# A minibinder for a TerB family protein

The target is a TerB family tellurite resistance protein from Bacteroidota.

Target sequence: MILTPPSVIDVNPYTADEALAVARLIWTLINADHQLSVNESQYFQQSLGYLGVSAVAFDAYLNEEEEKAYEKVRRMASSKRSHCATLLRLAYQSDQLVNRIALKTLNDMLTKAELFRSDTLHPKRHDEGLII

Starting binder sequence: DAADVLEKKEKLHDKLVDVLNSSSSSKVSKKVKKDIPKILKLMSFVQILFFMEANSEDEDEDEEIEELIDKKLDRIDKYFDAFMEYLEVDDDQ

The predicted pose of the binder on its target:
Amino acid sequence: MILTPPSVIDVNPYTADEALAVARLIWTLINADHQLSVNESQYFQQSLGYLGVSAVAFDAYLNEEEEKAYEKVRRMASSKRSHCATLLRLAYQSDQLVNRIALKTLNDMLTKAELFRSDTLHPKRHDEGLII
Amino acid sequence: DAADVLEKKEKLHDKLVDVLNSSSSSKVSKKVKKDIPKILKLMSFVQILFFMEANSEDEDEDEEIEELIDKKLDRIDKYFDAFMEYLEVDDDQ
Repeated sequence: MILTPPSVIDVNPYTADEALAVARLIWTLINADHQLSVNESQYFQQSLGYLGVSAVAFDAYLNEEEEKAYEKVRRMASSKRSHCATLLRLAYQSDQLVNRIALKTLNDMLTKAELFRSDTLHPKRHDEGLII
Repeated sequence: DAADVLEKKEKLHDKLVDVLNSSSSSKVSKKVKKDIPKILKLMSFVQILFFMEANSEDEDEDEEIEELIDKKLDRIDKYFDAFMEYLEVDDDQ
């Protein structure tokens, strides 16, 4: 597998509400241990840019309950959920240090958002056979 | 500024760690465990805003980010000062 950034398709696949939900989950993950590395900050900024989420819109979304983001992600089509799982795994990997709190948070998050479904993560697309 | 936020964040994080390693269930311990994470998240968001401003090439976006930074810094300063005063009354005496 080659790490395939979302830029393979220039168009962001998420609706505005879906993009906010995805960004919200990435935010929770990179803040799991209450520390924020330079690499995690850079990854988050790049994610907001890709998702088309402005800083102002994201700040407003932070006032809402995190469960709203989980509900939105659970209702996404399987291809979007697979894509979301990839973004979350890349967020975890953005800091190369092993972090047990962040890993637990990632696994809990993937489970709660129902992102471990096999047909969501199945490498059925040979041209993208690098997805988890 | 970014350095000031980082210094305050480190102070709050150290206090949180101290309380988490303690078995105390005092009123101060409960307030620390409840409130410090919220303040740390606010500080982390401001650090990202500084990072985005430093890397942005869009003047209109930079103005929006600066306004948001200013609002968040005001909140951070008020919360930090009030919280540290609360801790000093209970801890120093």

All structures and binding outcomes described here are computed predictions, not measurements.

Round 1. H13L replaces a histidine in the binder's first helix that rests against target Q35. The result is a predicted loss, and the starting design remains the baseline. Leucine finds no lasting contact, which suggests that the flat, polar ring suits the glutamine better than a branched hydrocarbon does.

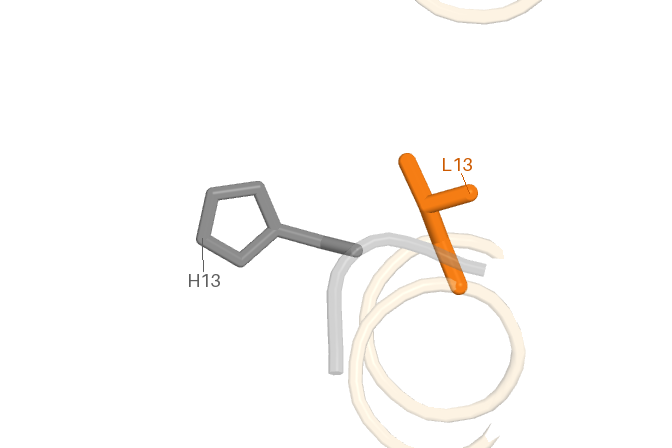
H13L with the old binder laid onto the new pose, the old side chain gray and the new one orange; target residues, blue in other close-ups, are too distant to be drawn. In every panel, a dashed line is a polar contact in that particular model; the text goes by what most predictions agree on, which may be fewer bonds.

Round 2. E64D shortens an acidic side chain in binder helix 3 that grazes target V56. Predicted binding is about the same, and the baseline stands. Aspartate sits more snugly against V56, but a carboxylate probably earns little beside a nonpolar side chain.

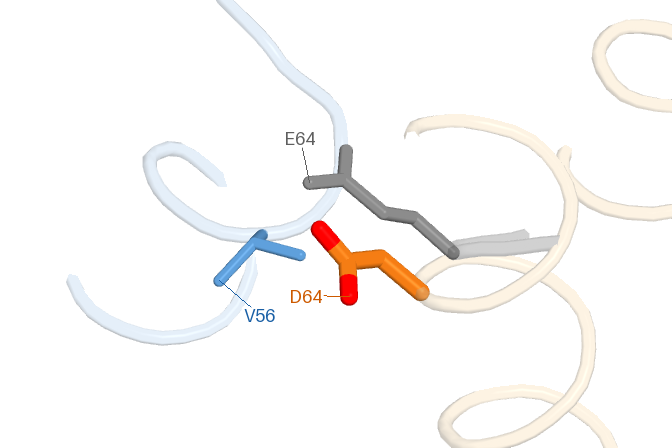
E64D beside target V56.

Round 3. M52A trims a methionine in binder helix 2 that lies against target Q45 and L48. A predicted loss follows, and methionine stays. Alanine only brushes target Q45 and A55, and binder L68 loses its contact with A55. The long side chain likely fills space that a methyl group cannot.

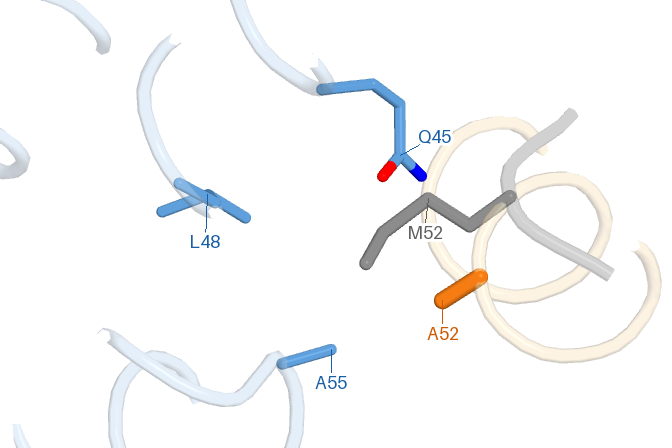
M52A with target Q45, L48 and A55.

Round 4. I48F puts an aromatic ring in binder helix 2, where isoleucine touches target W27, L36 and F44. This brings a large predicted gain and becomes the baseline. Phenylalanine keeps W27 and F44, gives up L36, and reaches target S41, Q45 and L48. Binder K9 gains a hydrogen bond to the backbone of target H34, while binder M52 trades target L48 for A55. The broader ring appears to fill this partly aromatic pocket more completely.

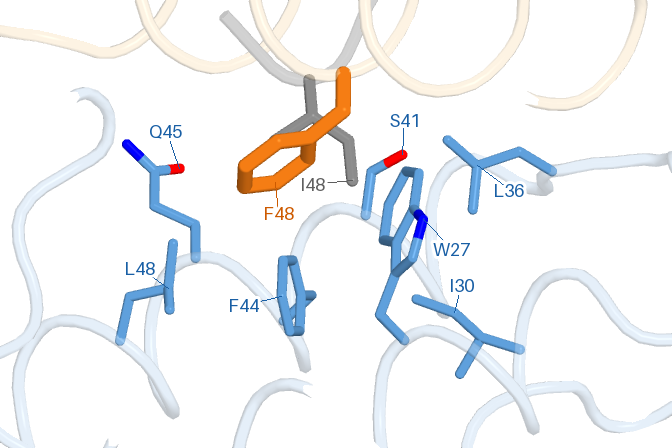
I48F among target W27, I30, L36, S41, F44, Q45 and L48.

Round 5. P37G removes a proline in binder helix 2 that lightly touches target H34. The prediction is essentially unchanged, so proline is retained. Glycine also just grazes H34, while binder K41 settles against that histidine and binder Q47 hydrogen-bonds to the backbone of target L36. These additions may offset the cost of a more flexible chain.

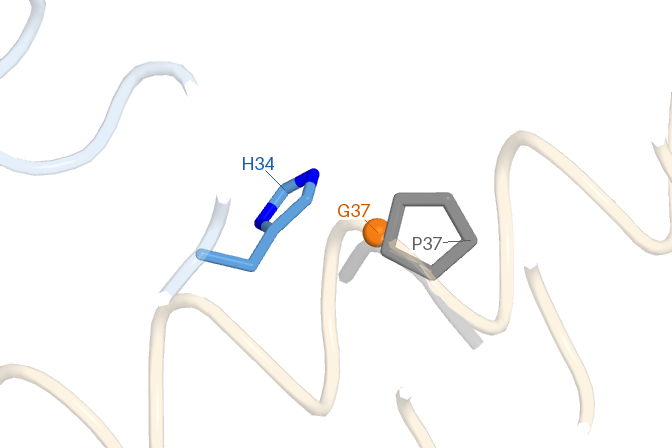
P37G near target H34.

Round 6. L40N substitutes an amide for a leucine in binder helix 2 that leans on target H34. The change is dropped after a predicted loss. Asparagine holds no steady contact with the target, suggesting that the histidine ring is better served by a nonpolar surface here.

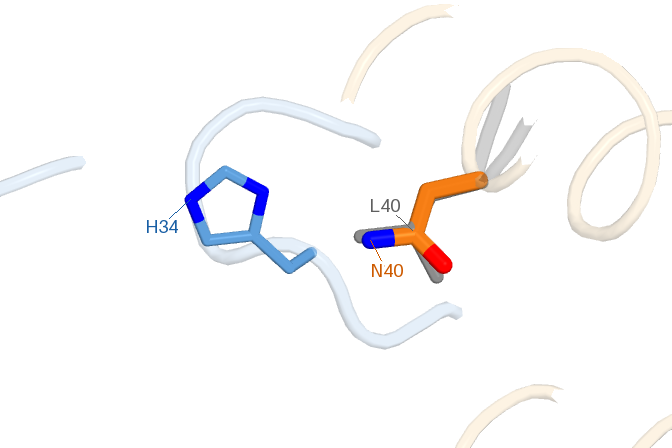
L40N beside target H34.

Round 7. S44N enlarges a serine in binder helix 2 that touches target W27 and hydrogen-bonds to target N31. Predicted binding holds level, and serine stays. Asparagine preserves both interactions, touches target L36 and bonds to the backbone of target H34. Binder H13 gains a hydrogen bond to target Q35 and binder P37 rests more firmly on H34, but binder K9 loses its bond to the H34 backbone. The polar network seems to be rearranged with no net benefit.

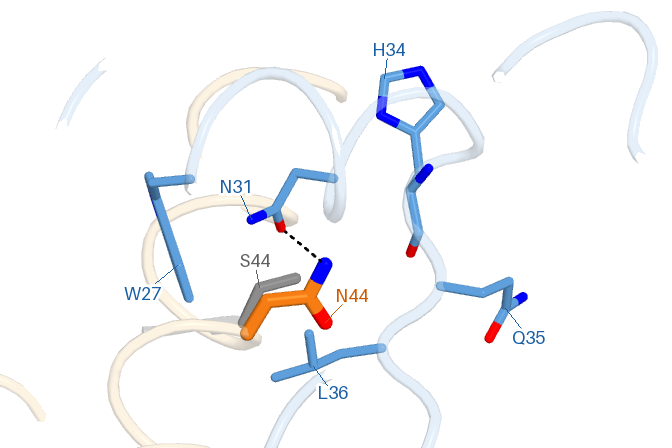
S44N with target W27, N31, H34, Q35 and L36.

Round 8. K9T shortens the lysine in binder helix 1 that hydrogen-bonds to the backbone of target H34. The outcome is a predicted loss, leaving the baseline as it is. Threonine makes no persistent contact, probably because it cannot reach the target's loop. Binder H13 takes up a bond to the H34 backbone, apparently without making up the difference.

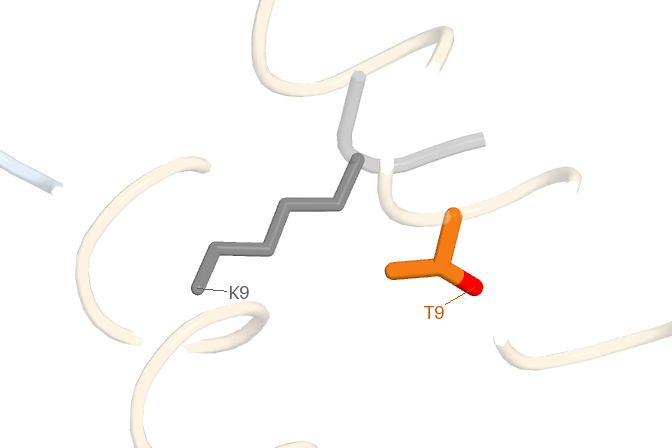
K9T with the old binder laid onto the new pose and no target residue near enough to be drawn.

Round 9. F51N exchanges a ring in binder helix 2, lying across target S41, Q42 and Q45, for a small amide. It gives a predicted loss and is set aside. Asparagine hydrogen-bonds to S41, and binder N55 bonds to Q45. Although this target patch is polar, covering it seems to be worth more than hydrogen bonds that water could also supply.

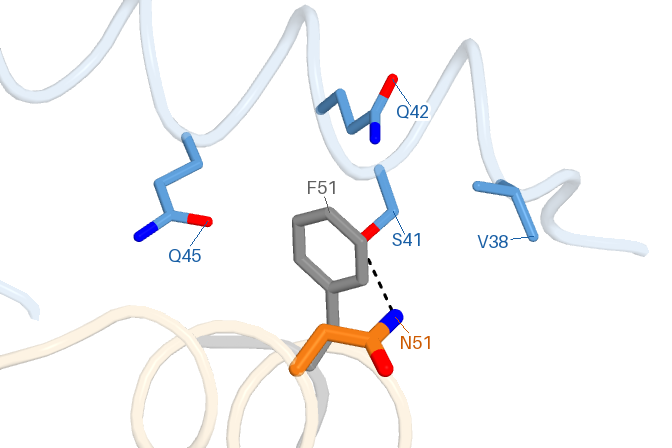
F51N with target V38, S41, Q42 and Q45.

Round 10. F48Y adds a hydroxyl to the binder ring seated among target W27, S41, F44, Q45 and L48. A predicted loss keeps phenylalanine in place. Tyrosine retains all those neighbors and hydrogen-bonds to the Q45 backbone, but binder M52 loses contact with Q45. Burying the hydroxyl and disturbing the adjacent packing may cost more than the bond returns.

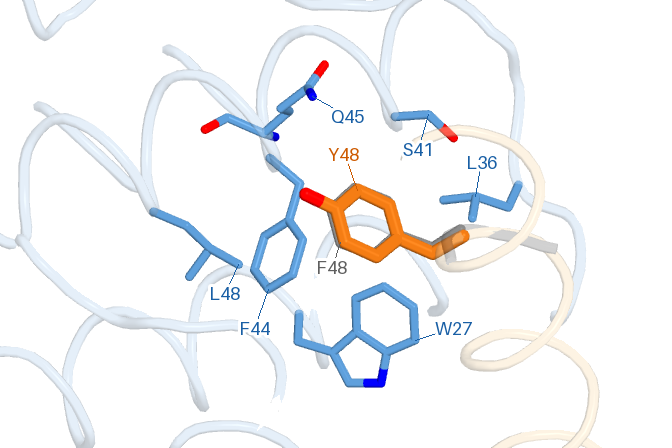
F48Y among target W27, L36, S41, F44, Q45 and L48.

Round 11. L40A cuts back the binder leucine that rests on target H34. The result is a predicted loss, and leucine is kept. Alanine scarcely reaches H34, and the bond from binder K9 to that residue's backbone disappears. Together with L40N, this suggests that the position needs bulk as well as nonpolar character.

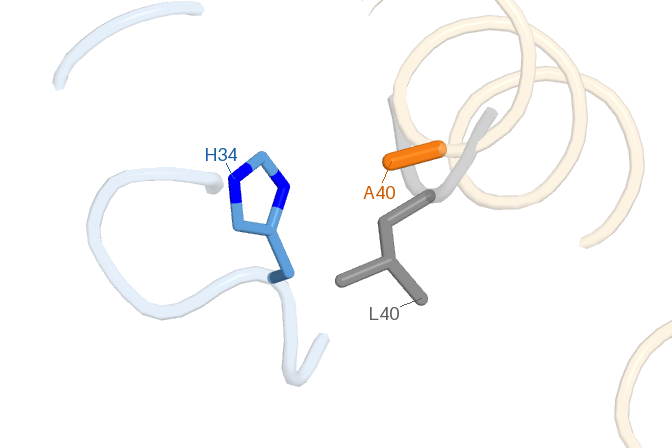
L40A beside target H34.

Round 12. F51Q places glutamine where the binder's phenylalanine spans target S41, Q42 and Q45. This is a predicted loss, and the baseline holds. As with asparagine, the new residue hydrogen-bonds to S41 and binder N55 bonds to Q45. A longer amide apparently cannot replace the ring's broad face either.

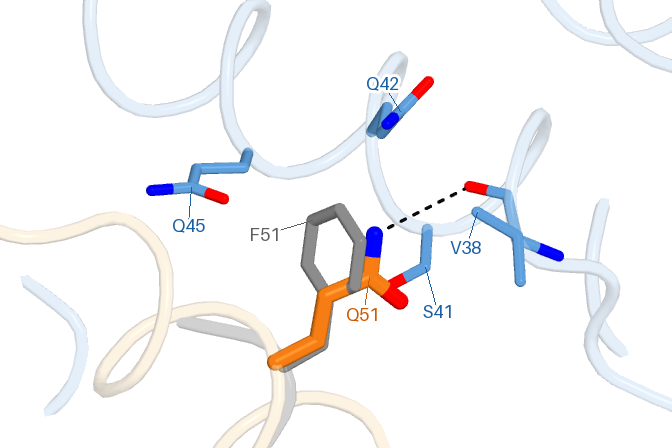
F51Q with target V38, S41, Q42 and Q45.

Round 13. F51S swaps the same binder ring, over target S41, Q42 and Q45, for a small hydroxyl side chain. Another predicted loss leaves F51 in the baseline. Serine bonds to S41, and binder N55 again bonds to Q45. Polar residues of different lengths share one outcome, which points to the missing packing as the cause.

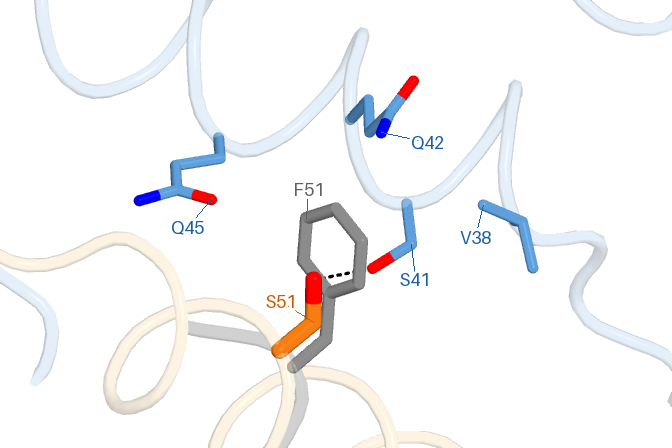
F51S with target V38, S41, Q42 and Q45.

Round 14. E64M puts a nonpolar side chain in binder helix 3, where the baseline's glutamate now lies against target V56. Predicted binding hardly moves, and the change is not adopted. Methionine makes no stable target contact. Since neither tightening this contact in round 2 nor losing it here matters much, it probably contributes little.

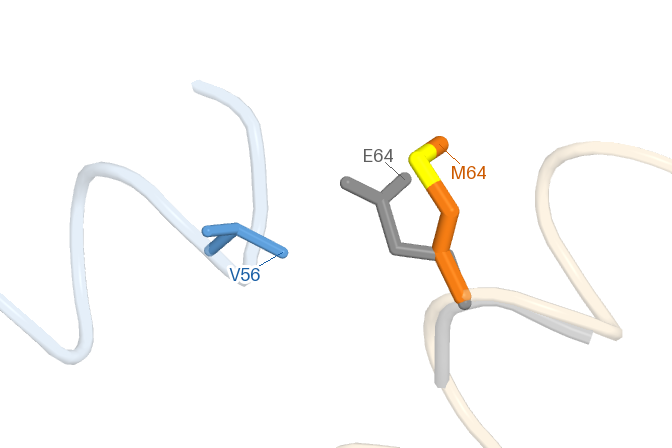
E64M near target V56.

Round 15. F45R introduces a positive charge in binder helix 2, where phenylalanine contacts target W27, F58, D59 and L62. A predicted gain makes this the new baseline, with F48 carried along. Arginine leaves W27 and F58 but still lies against L62, forms a salt bridge with D59, and hydrogen-bonds to the D59 backbone and to target N63. Elsewhere, binder K41 meets target H34, binder Q47 touches target L36 and bonds to its backbone, and binder F48 loses target Q45. Arginine likely suits this mixed surface because its stem offers packing while its tip pairs with the acid.

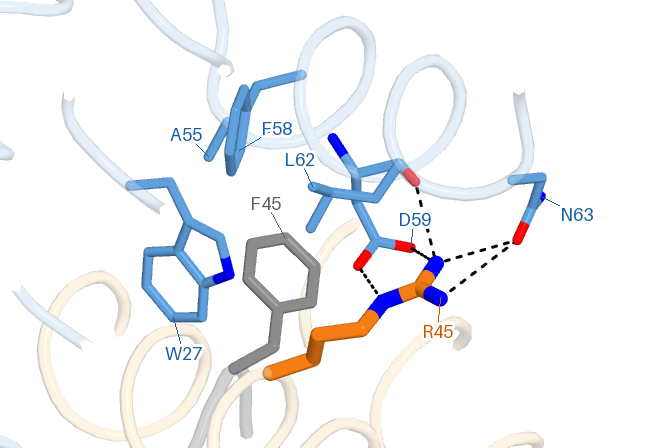
F45R with target W27, A55, F58, D59, L62 and N63.

Round 16. L16H replaces a leucine in binder helix 1 that only skims target H34. The change produces a predicted loss and is discarded. Histidine touches H34 just as faintly, so the contacts do not explain the result. Leucine may help hold the binder's own helices together.

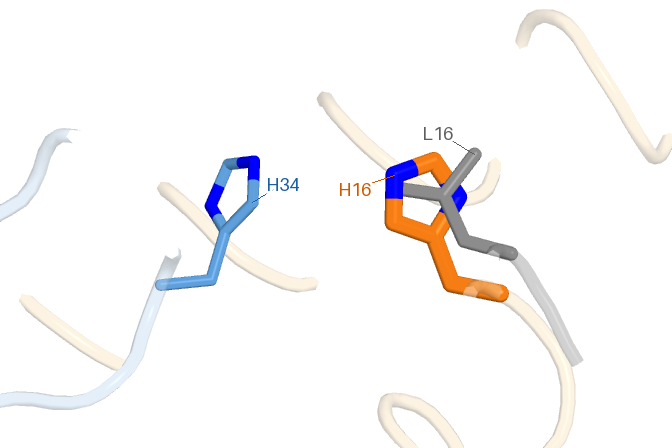
L16H near target H34.

Round 17. K72H alters the lysine in binder helix 3 that forms a salt bridge with target D59. The predicted effect is neutral, and lysine remains. Histidine rests against D59 and hydrogen-bonds to it, which may be a fair exchange, especially as binder R45 also pairs with that charge.

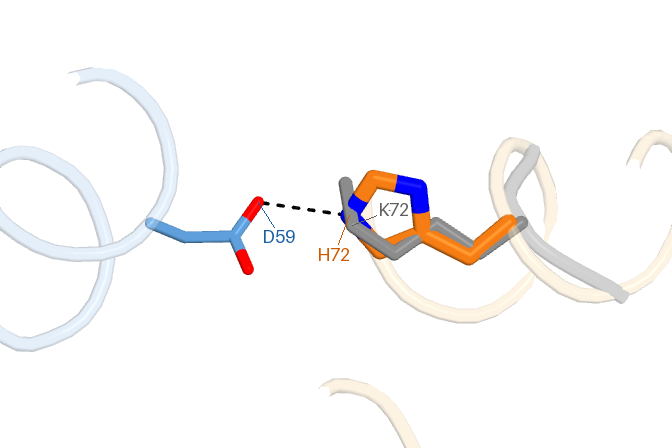
K72H beside target D59.

Round 18. P37G is tried on the baseline containing R45, where the binder's proline still grazes target H34. This time it is a predicted loss, and proline stays. Glycine keeps the faint H34 contact, but binder H13 no longer rests on target Q35, nor binder Q47 on target L36. The contacts that glycine brings in round 5 already exist in this baseline, so its flexibility may now go uncompensated.

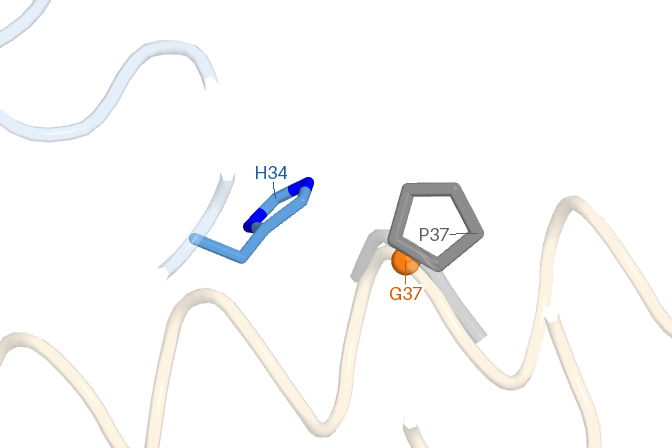
P37G beside target H34.

The best design carries I48F and F45R, and shows a large predicted gain over the start, with a confidently modelled interface.

Final binder sequence: DAADVLEKKEKLHDKLVDVLNSSSSSKVSKKVKKDIPKILKLMSRVQFLFFMEANSEDEDEDEEIEELIDKKLDRIDKYFDAFMEYLEVDDDQ

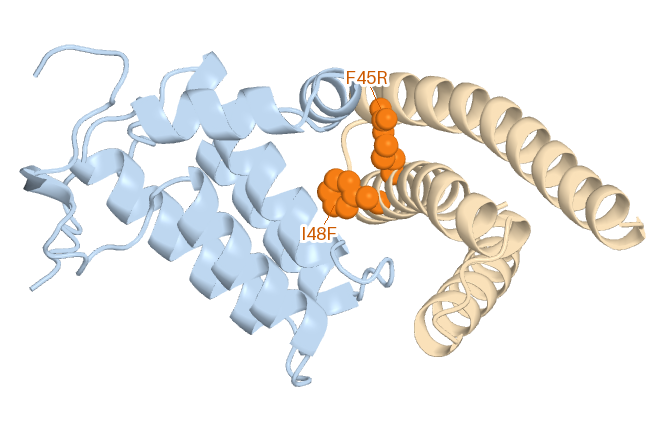
The whole final complex, with the target pale blue, the binder pale orange and the side chains that differ from the start as orange spheres.

The predictions favor an interface carried by binder helix 2. Position 48 does best with phenylalanine against target W27, F44 and L48, and position 45 with arginine facing target D59 and N63. Large nonpolar side chains are preferred around them: binder F51 over target S41, Q42 and Q45, binder M52 by target Q45 and A55, and binder L40 on target H34. From helix 1, long or ring-shaped polar residues, K9 and H13, are favored for reaching the target loop from D33 to Q35.

Binder positions 44 and 72 tolerate the polar alternatives tried, which keep their links to target N31 and D59 respectively, and position 64 appears permissive. The predictions argue against adding a hydroxyl to binder F48, shrinking L40 or M52, trading the packing of L40 or F51 for a small polar group, putting histidine at 16, or putting glycine at 37 once R45 is present. On this surface, an added hydrogen bond is not expected to repay the loss of a well-seated nonpolar side chain unless, as at position 45, it comes with charge pairing and some retained packing.